# Reading a nanobody interface with a VapC toxin

The surface this nanobody covers is built from helices, neighbouring loops and the C-terminal tail of its target, a type II toxin-antitoxin system VapC family toxin from Maricaulis sp. Every structure and outcome here reflects how a prediction model sees the interface, and none comes from a laboratory measurement.

Target sequence: MSSCILDASVAVKWFIDDILTPQALRAGREYTCSAPSLILSEVANGLWKYARRGDVSVADCREALSKLPALTVLHSSTDLVADAIDMAVDLDHPVYDCQYLALARQQSRPILSADKRLLSLAHDRLGLETIDLADIEPEVPAP

Starting nanobody: EVQLVESGGGVVQPGGSLRLSCVASRIFSGFLYMAWYRQTPGNQRDWLATISGRGRTYYADSVKGRFTVSRDNAKNTVYLQMNSLRPEDTALYYCRDLLFDYWGQGTLVTVSS

Predicted structure:
């Protein structure tokens, strides 16, 4: 089983009906997924946007967040932050994304994302392997 | 932890109909992508149909037009309506939670003349 670092753009799709949710479900099967613990806050914020529109309940959001550690291995931000700040300065890029990039570099693992800007940064500036969520075969046949 | 229990299997003649049910033991209905599979002895489980938490449906070509998946979130239940049954539909039928990969124990459908 392959390993990857994923970000909130992927993890939120596990918990909502998104066009790329079938791909996110497949990724959860095909990869041992890891992320900085920051992902909990970022997924919470992503789900909050759906909740304020009435698309999900607060109870659904709490349940999703409680299950997220079962779907991805969480790495403490305290082990990442020194590398992340160095990287943020070097790249002139916000430190939040750099926690994901630092973990991917530290573990020598690809970064999986639906955010094309993050993938381009990882590949072009850091030479990291990248996986675009859109390129993963869906868990169910695409409509 | 979600426990899934299938029911509604039985013996039916070719051309007949059955409705299978899959009851989830806990409320997680807003996020659950749920699927139906079937398995004959010695073979892999074959995907049949999927329903999203908000009710989008997807079908394998082999059952499209004959099988319908639906859900009743108030009852934590997913259904598989099977029409125009054929002897080759004889199998053990499973429901599956696609997010956490939970499986039920299965319900047997036998289509025989």
């Amino acid at each position: 089983m392959s390993s990857c670092i994923l970000d909130a753009s992927v993890a939120v799709k596990w918990f909502i009906d998104d066009i790329l949710t079938p791909q996110a479900l497949r990724a959860g099967r095909e990869y041992t997924c890891s992320a900085p613990s920051l992902i909990l806050s970022e997924v919470a914020n992503g789900l909050w946007k759906y909740a304020r529109r009435g698309d999900v309940s607060v109870a659904d959001c709490r349940e999703a967040l409680s299950k997220l550690p079962a779907l991805t291995v969480l790495h403490s931000s305290t082990d990442l932050v020194a590398d992340a700040i160095d990287m943020a300065v070097d790249l002139d890029h916000p430190v939040y994304d750099c926690q994901y990039l630092a973990l991917a570099r530290q573990q020598s693992r690809p970064i999986l994302s639906a955010d094309k800007r993050l993938l381009s940064l990882a590949h072009d500036r850091l030479g990291l392997e990248t996986i675009d969520l859109a390129d993963i075969e869906p868990e169910v046949p695409a409509p | 932890e979600v426990q899934l229990v299938e029911s509604g299997g039985g013996v039916v003649q070719p051309g007949g109909s059955l409705r299978l049910s899959c009851v989830a033991s806990r409320i997680f209905s807003g996020f659950l992508y749920m699927a139906w599979y079937r398995q004959t002895p010695g073979n892999q489980r074959d995907w049949l149909a999927t329903i999203s938490g908000r009710g989008r449906t997807y079908y394998a070509d082999s059952v499209k037009g004959r099988f319908t998946v639906s859900r009743d979130n108030a009852k934590n239940t997913v259904y598989l309506q099977m029409n125009s049954l054929r002897p080759e539909d004889t199998a053990l039928y499973y429901c599956r939670d696609l997010l956490f990969d939970y499986w039920g124990q299965g319900t047997l459908v036998t289509v025989s003349s």

Numbering runs sequentially along each chain, with no antibody scheme. Every substitution is in the binder, whose three binding loops are CDR1, CDR2 and CDR3. Each step is compared with the working design, the best so far.

## Step 1: Leu99Tyr and Phe100Glu

What happens when two hydrophobic CDR3 residues become more polar?

Result: Predicted binding is greatly reduced. Leu99 originally rests against the target's Trp14, Phe15, Leu25 and Leu71, and Phe100 against its Lys67 and Leu71. The variant cannot be placed reliably, perhaps because this greasy patch accepts polar groups poorly.

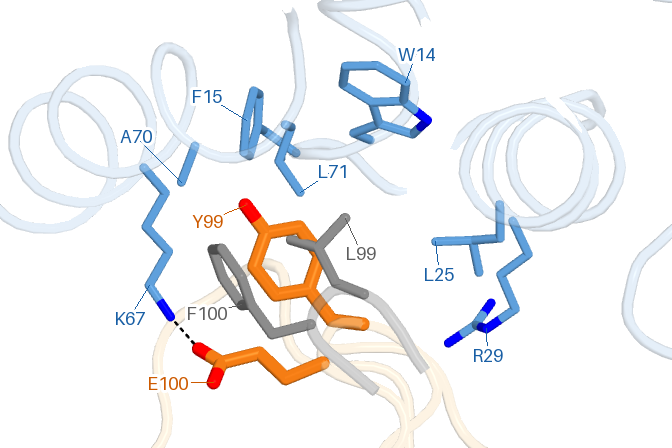
Leu99Tyr and Phe100Glu near target Trp14, Leu25 and Leu71, with old side chains gray, new ones orange and target residues blue. The close-ups each come from a single predicted structure, whose polar contacts are dashed; some don't hold up in repeat predictions, and the text doesn't count them.

## Step 2: Tyr33Phe and Leu99Pro

How does losing a CDR1 hydroxyl combine with a CDR3 proline?

Result: The pair is predicted to impair binding. Phenylalanine cannot reproduce Tyr33's hydrogen bond to target Asp17, while proline shortens position 99 and constrains its backbone. Either could matter, and the new contacts are uncertain.

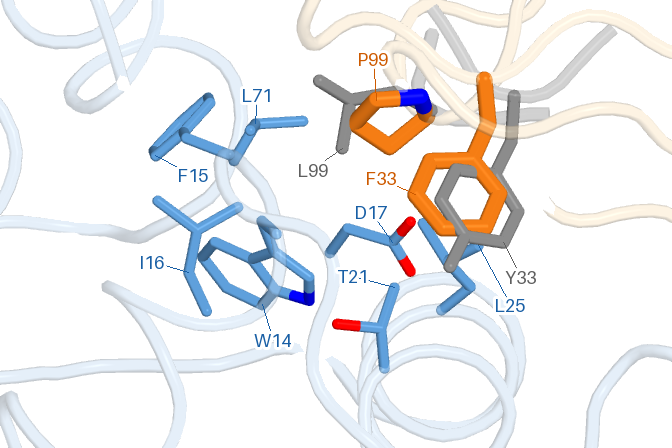
Tyr33Phe and Leu99Pro near target Asp17, Thr21 and Leu25.

## Step 3: Gly53Asp and Leu99Phe

What about an acid in CDR2 and another ring in CDR3?

Result: This variant comes out far behind in the prediction. No dependable arrangement emerges. Gly53 lies at the edge of target Asp17, which might repel an acid, and phenylalanine may fit leucine's site poorly.

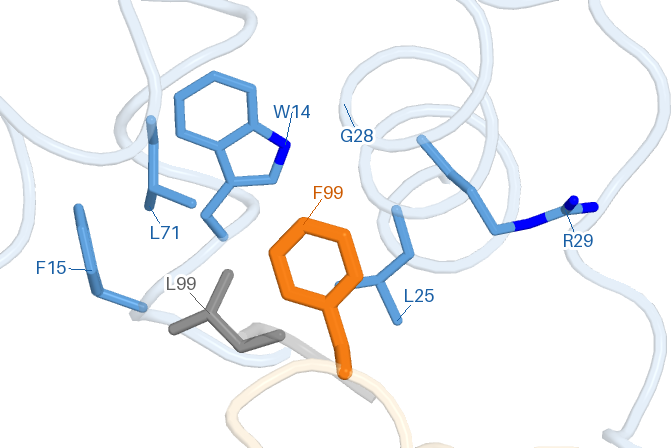
Leu99Phe near target Trp14, Phe15 and Leu25.

## Step 4: Phe31Tyr, Arg54Ser and Leu98Glu

How does one substitution in each loop fare?

Result: Predicted binding is reduced. Position 31 loses its packing against target Phe15, Asp60 and Ala64. Ser54 bonds to target Asp17 but lacks arginine's salt bridge to Asp55. Glu98 pairs with target Arg29, yet sits near the like-charged Glu139, which loses its salt bridge to binder Arg96.

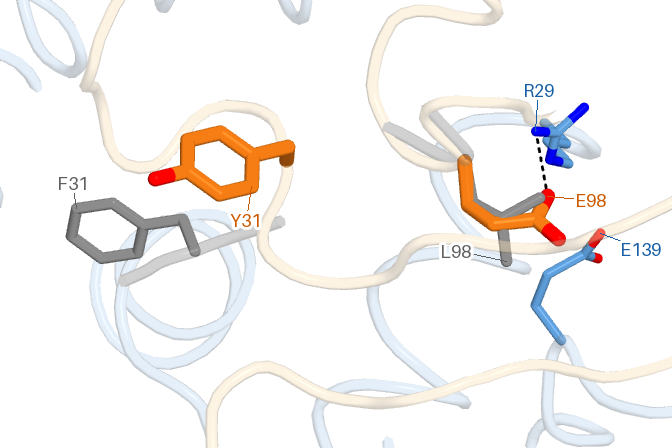
Phe31Tyr and Leu98Glu with target Arg29 and Glu139, the old binder overlaid on the new pose.

## Step 5: Leu98Glu

What does this CDR3 glutamate do alone?

Result: It is predicted to be harmful. Leu98 bonds to target Arg29 through its backbone, whereas the variant's placement is unclear. Repulsion from target Glu139 is one possible cause.

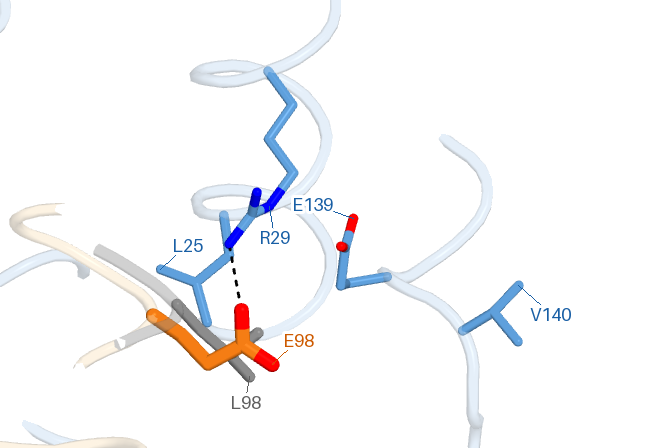
Leu98Glu near target Arg29 and Glu139.

## Step 6: Leu98Thr

And a small, uncharged residue there?

Result: Threonine comes out behind in the prediction. It touches target Leu25 and Glu139, but the backbone bond to Arg29 disappears, as does binder Arg54's salt bridge. Charge alone therefore cannot explain this position's preferences. The unsubstituted nanobody remains the working design.

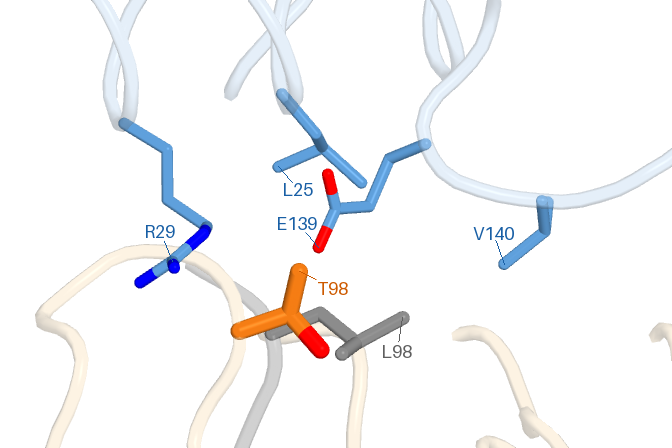
Leu98Thr near target Leu25, Arg29 and Glu139.

## Step 7: Ser52Lys and Arg96Gln

What if CDR2 gains a positive charge while CDR3 loses one?

Result: The combination is predicted to impair binding severely. It removes Ser52, a hydrogen-bond partner of target Asp17, and Arg96, the salt-bridge partner of target Glu139. Lysine could complement an aspartate but may be too long here; the model finds no trustworthy pose.

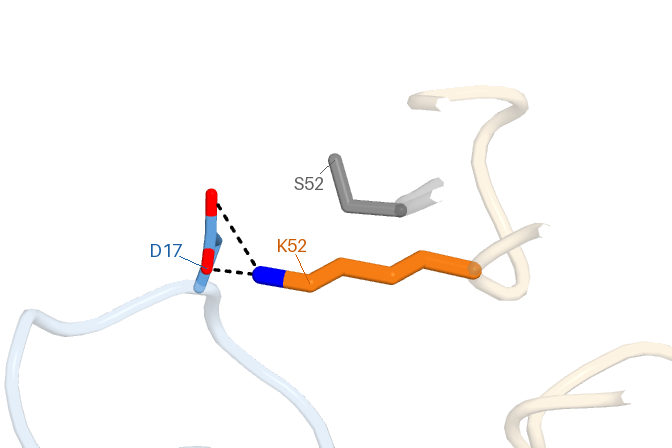
Ser52Lys beside target Asp17.

## Step 8: Asp97Tyr

How does an aromatic ring compare with this CDR3 acid?

Result: Predicted binding is improved. Both residues only graze target Arg29, so the effect is probably indirect. Binder Arg96, Leu98 and Phe100 gain packing against target Glu139, Val140 and Ala70, respectively, while binder Thr50 and Tyr58 leave Val140. Tyr97 enters the working design.

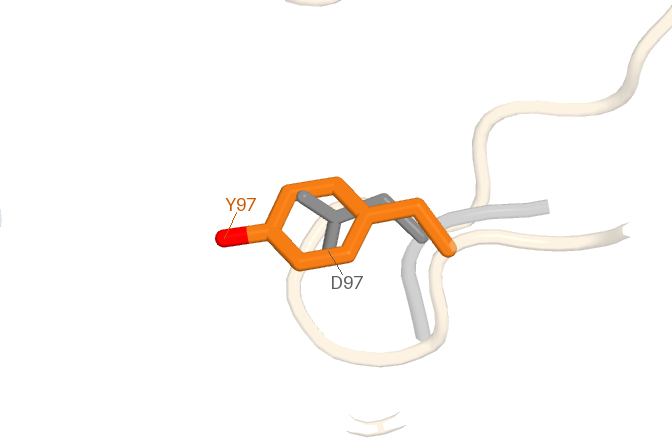
Asp97Tyr, with no target residue close enough to draw.

## Step 9: Gly30Ser, Tyr33Trp and Asp101Asn

What follows from two larger CDR1 residues and a neutralized CDR3 acid?

Result: The trio is predicted to be helpful. Ser30 adds a hydrogen bond to target Asp60. Trp33 keeps tyrosine's bond to target Asp17, and its broader ring reaches Pro22 as well as Thr21 and Leu25. Asn101 gives up a salt bridge to target Arg29. All three are carried forward, with their individual contributions unresolved.

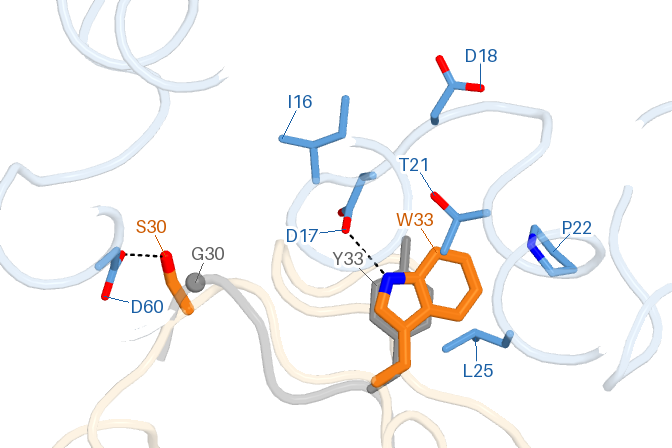
Tyr33Trp and Gly30Ser near target Asp17, Pro22 and Asp60.

## Step 10: Arg56Asn and Tyr97Asp

What if CDR2 loses an arginine and position 97 returns to aspartate?

Result: The pair is predicted to improve binding greatly. Local contacts do not explain this: position 56 only skims target Asp17, and position 97 makes no lasting contact, before or after. Elsewhere, binder Ser29 gains a hydrogen bond to target Glu63. Both substitutions enter the working design.

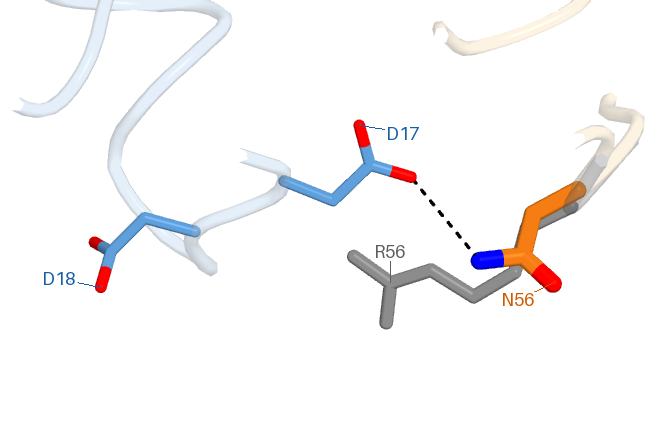
Arg56Asn near target Asp17 and Asp18.

## Step 11: Ser30Asn

Does an amide differ from a hydroxyl at this CDR1 position?

Result: Predicted binding is essentially unchanged. Both side chains hydrogen-bond to target Asp60, suggesting that either small donor serves. Ser30 stays.

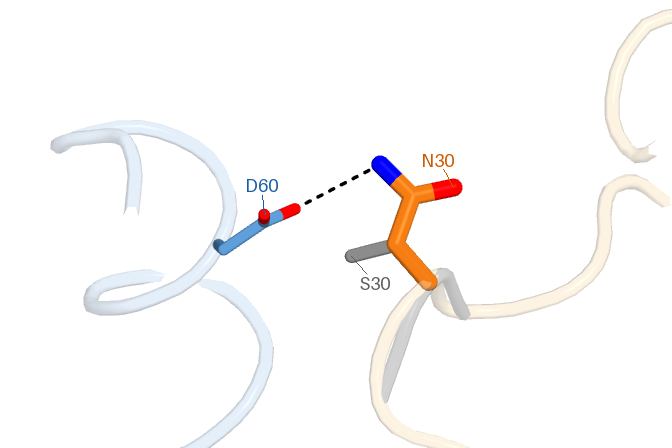
Ser30Asn beside target Asp60.

## Step 12: Gly53Tyr and Phe100Trp

What does added bulk in CDR2 and CDR3 do?

Result: The variant falls far behind in the prediction. Tyr53 reaches target Phe15, Asp60 and Ala64 but loses glycine's backbone bond to Asp17. Trp100 trades target Lys67 for Ala70. Binder Ser29 and Ser30 also lose their hydrogen bonds, so the new packing may displace useful polar contacts.

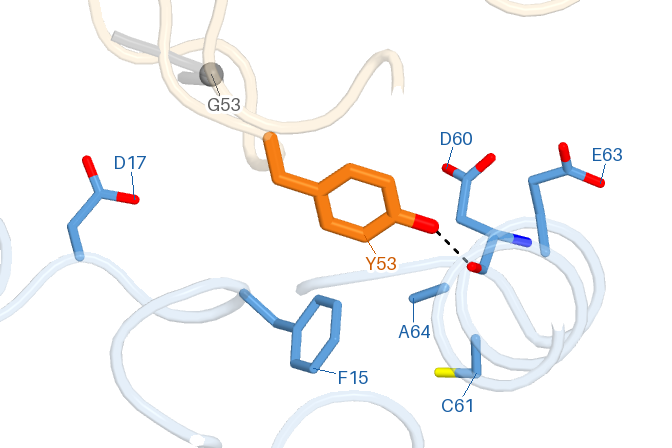
Gly53Tyr near target Phe15, Asp17 and Asp60.

## Step 13: Phe31Trp and Phe100Leu

What if one phenylalanine grows and another shrinks?

Result: Predicted binding is reduced. Trp31 keeps target Phe15, Glu63 and Ala64 and adds Asp60 and Lys67, while Leu100 retains phenylalanine's partners. Binder Arg96 loses packing against target Glu139, but the contacts offer no clear explanation. Touching more residues need not mean fitting better.

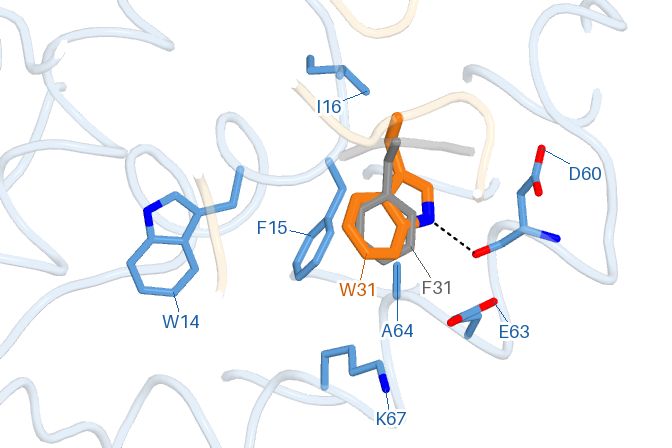
Phe31Trp near target Phe15, Glu63 and Lys67.

## Step 14: Arg26Tyr, Trp33Tyr and Leu98Phe

How do these three aromatic replacements in CDR1 and CDR3 fare?

Result: Together they are predicted to be very harmful. Tyr26 removes a positive charge near target Lys67 but finds no stable partner. Tyr33 loses target Pro22, while Phe98 adds Glu139 to leucine's contacts with target Leu25 and Val140. Binder Ser29 and Phe31 both leave target Glu63, which may contribute.

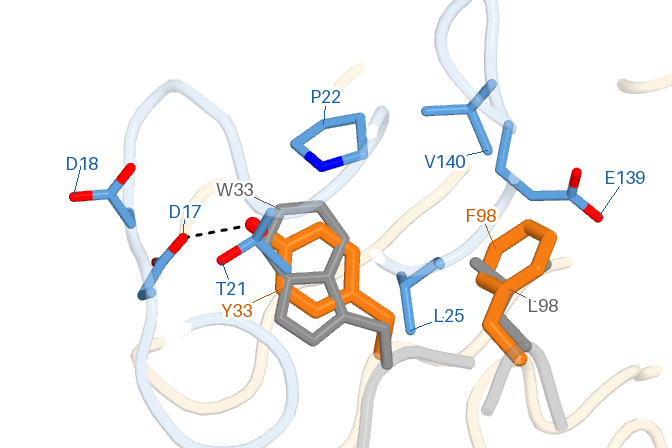
Trp33Tyr and Leu98Phe near target Pro22, Leu25 and Val140.

## Step 15: Ser30Ile, Phe31Leu and Leu99Tyr

What about two aliphatic residues in CDR1 with a tyrosine in CDR3?

Result: Predicted binding drops sharply. Ile30 touches target Asp60 but has no side-chain donor for it. Leu31 keeps target Phe15 and trades Glu63 and Ala64 for Lys67; Tyr99 retains leucine's partners. Binder Trp33 and Gly53 lose their bonds to target Asp17, suggesting a wider disturbance.

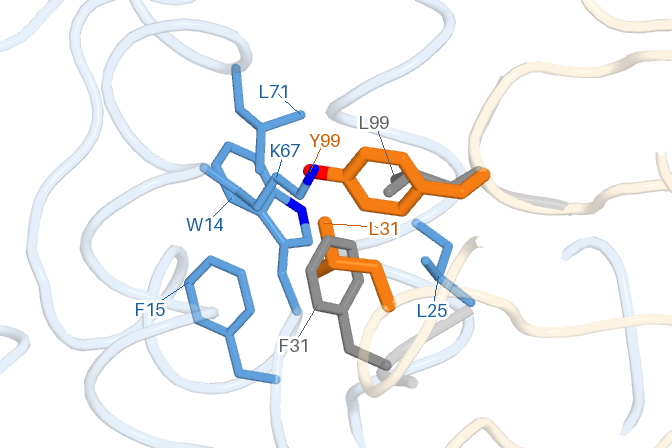
Phe31Leu and Leu99Tyr near target Trp14, Phe15 and Leu71, the old binder overlaid on the new pose.

## Step 16: Phe31Gly, Gly53Asp and Asn56Thr

What happens when CDR1 loses a ring and CDR2 gains an acid and a threonine?

Result: These substitutions are predicted to impair binding strongly. Gly31 abandons the packing around target Phe15, and Asp53 faces the like-charged target Asp60. Thr56 bonds to target Asp17, but binder Ser29, Ser30, Trp33 and Gly53 all lose hydrogen bonds, probably a poor exchange.

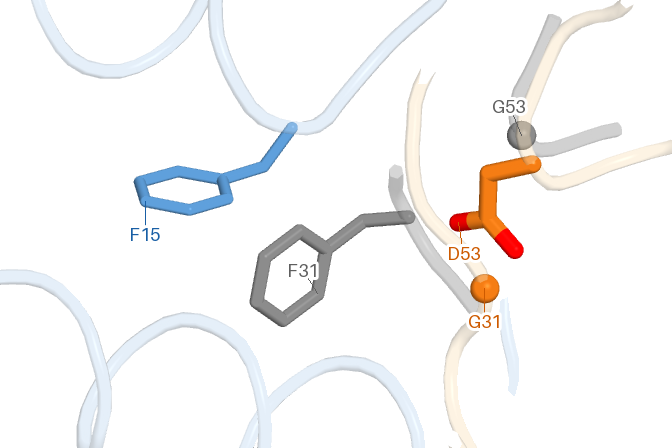
Phe31Gly and Gly53Asp with target Phe15, the old binder overlaid on the new pose.

## Step 17: Ser30Gly, Leu99Asn and Phe100Leu

How does the design respond to trimming CDR1 and altering CDR3's hydrophobic pair?

Result: It comes out far behind in the prediction. The binder shifts, and Gly30 loses the bond to target Asp60. Asn99 bonds to the backbone of target Trp14 in place of leucine's packing, and Leu100 loses target Leu71. Poorer coverage of the hydrophobic patch is a plausible cause.

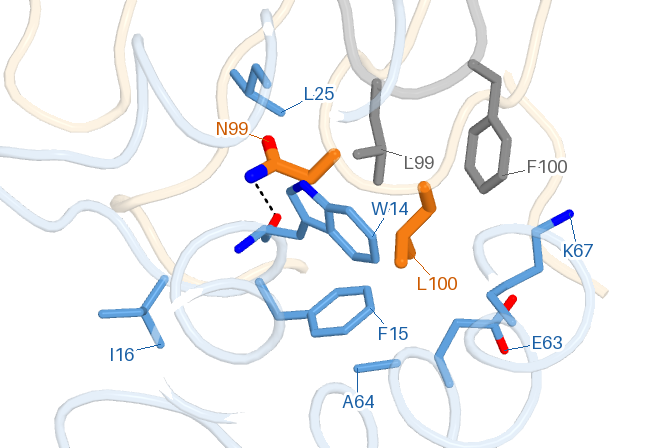
Leu99Asn and Phe100Leu near target Trp14, Leu25 and Lys67.

## Step 18: Tyr58Asn

What does a small amide do in place of this CDR2 ring?

Result: The substitution is predicted to be harmless, with no clear gain. Asn58 still touches target Pro143 and adds a bond to the backbone of Ala142, so the ring appears dispensable. Tyr58 stays.

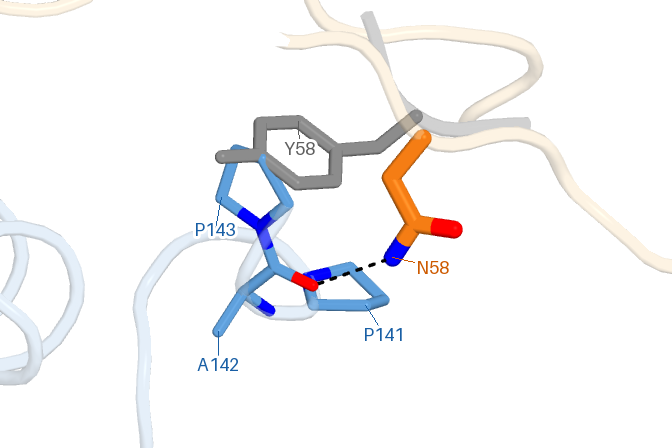
Tyr58Asn near target Pro141, Ala142 and Pro143.

## The resulting design

The best design overall comes from step 10 and carries Gly30Ser, Tyr33Trp, Arg56Asn and Asp101Asn. Its interface is modelled with confidence, and its predicted binding is far better than the starting nanobody's.

Final sequence: EVQLVESGGGVVQPGGSLRLSCVASRIFSSFLWMAWYRQTPGNQRDWLATISGRGNTYYADSVKGRFTVSRDNAKNTVYLQMNSLRPEDTALYYCRDLLFNYWGQGTLVTVSS

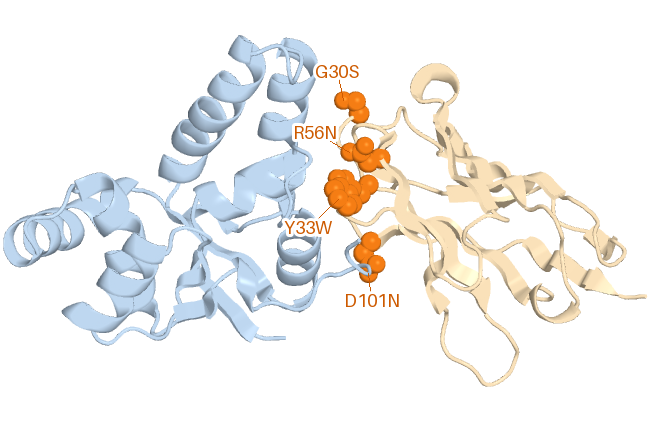
The final complex, with the target pale blue, the binder pale orange and side chains that differ from the start as orange spheres.

## What this target wants

The predictions favor nonpolar coverage of the target's helices: binder Leu99 against Trp14, Leu25 and Leu71, Phe100 against Lys67 and Leu71, and Phe31 against Phe15 and Ala64. Every variant altering these three falls behind, though always with more than one substitution. Binder Leu98, between target Leu25 and Val140, does better than glutamate or threonine tried alone.

They also favor hydrogen-bond donors facing the target's acids. Target Asp17 engages binder Trp33, Ser52 and the backbones of Gly53 and Arg54. Target Asp60 accepts serine or asparagine at binder position 30, Glu63 pairs with binder Ser29, and Glu139 with binder Arg96. Binder position 58 tolerates either a ring or an amide.

The modelled outcomes argue against acids at binder positions 53 and 98, polar replacements at 99 and 100, and extra bulk that gains packing at the expense of these hydrogen bonds.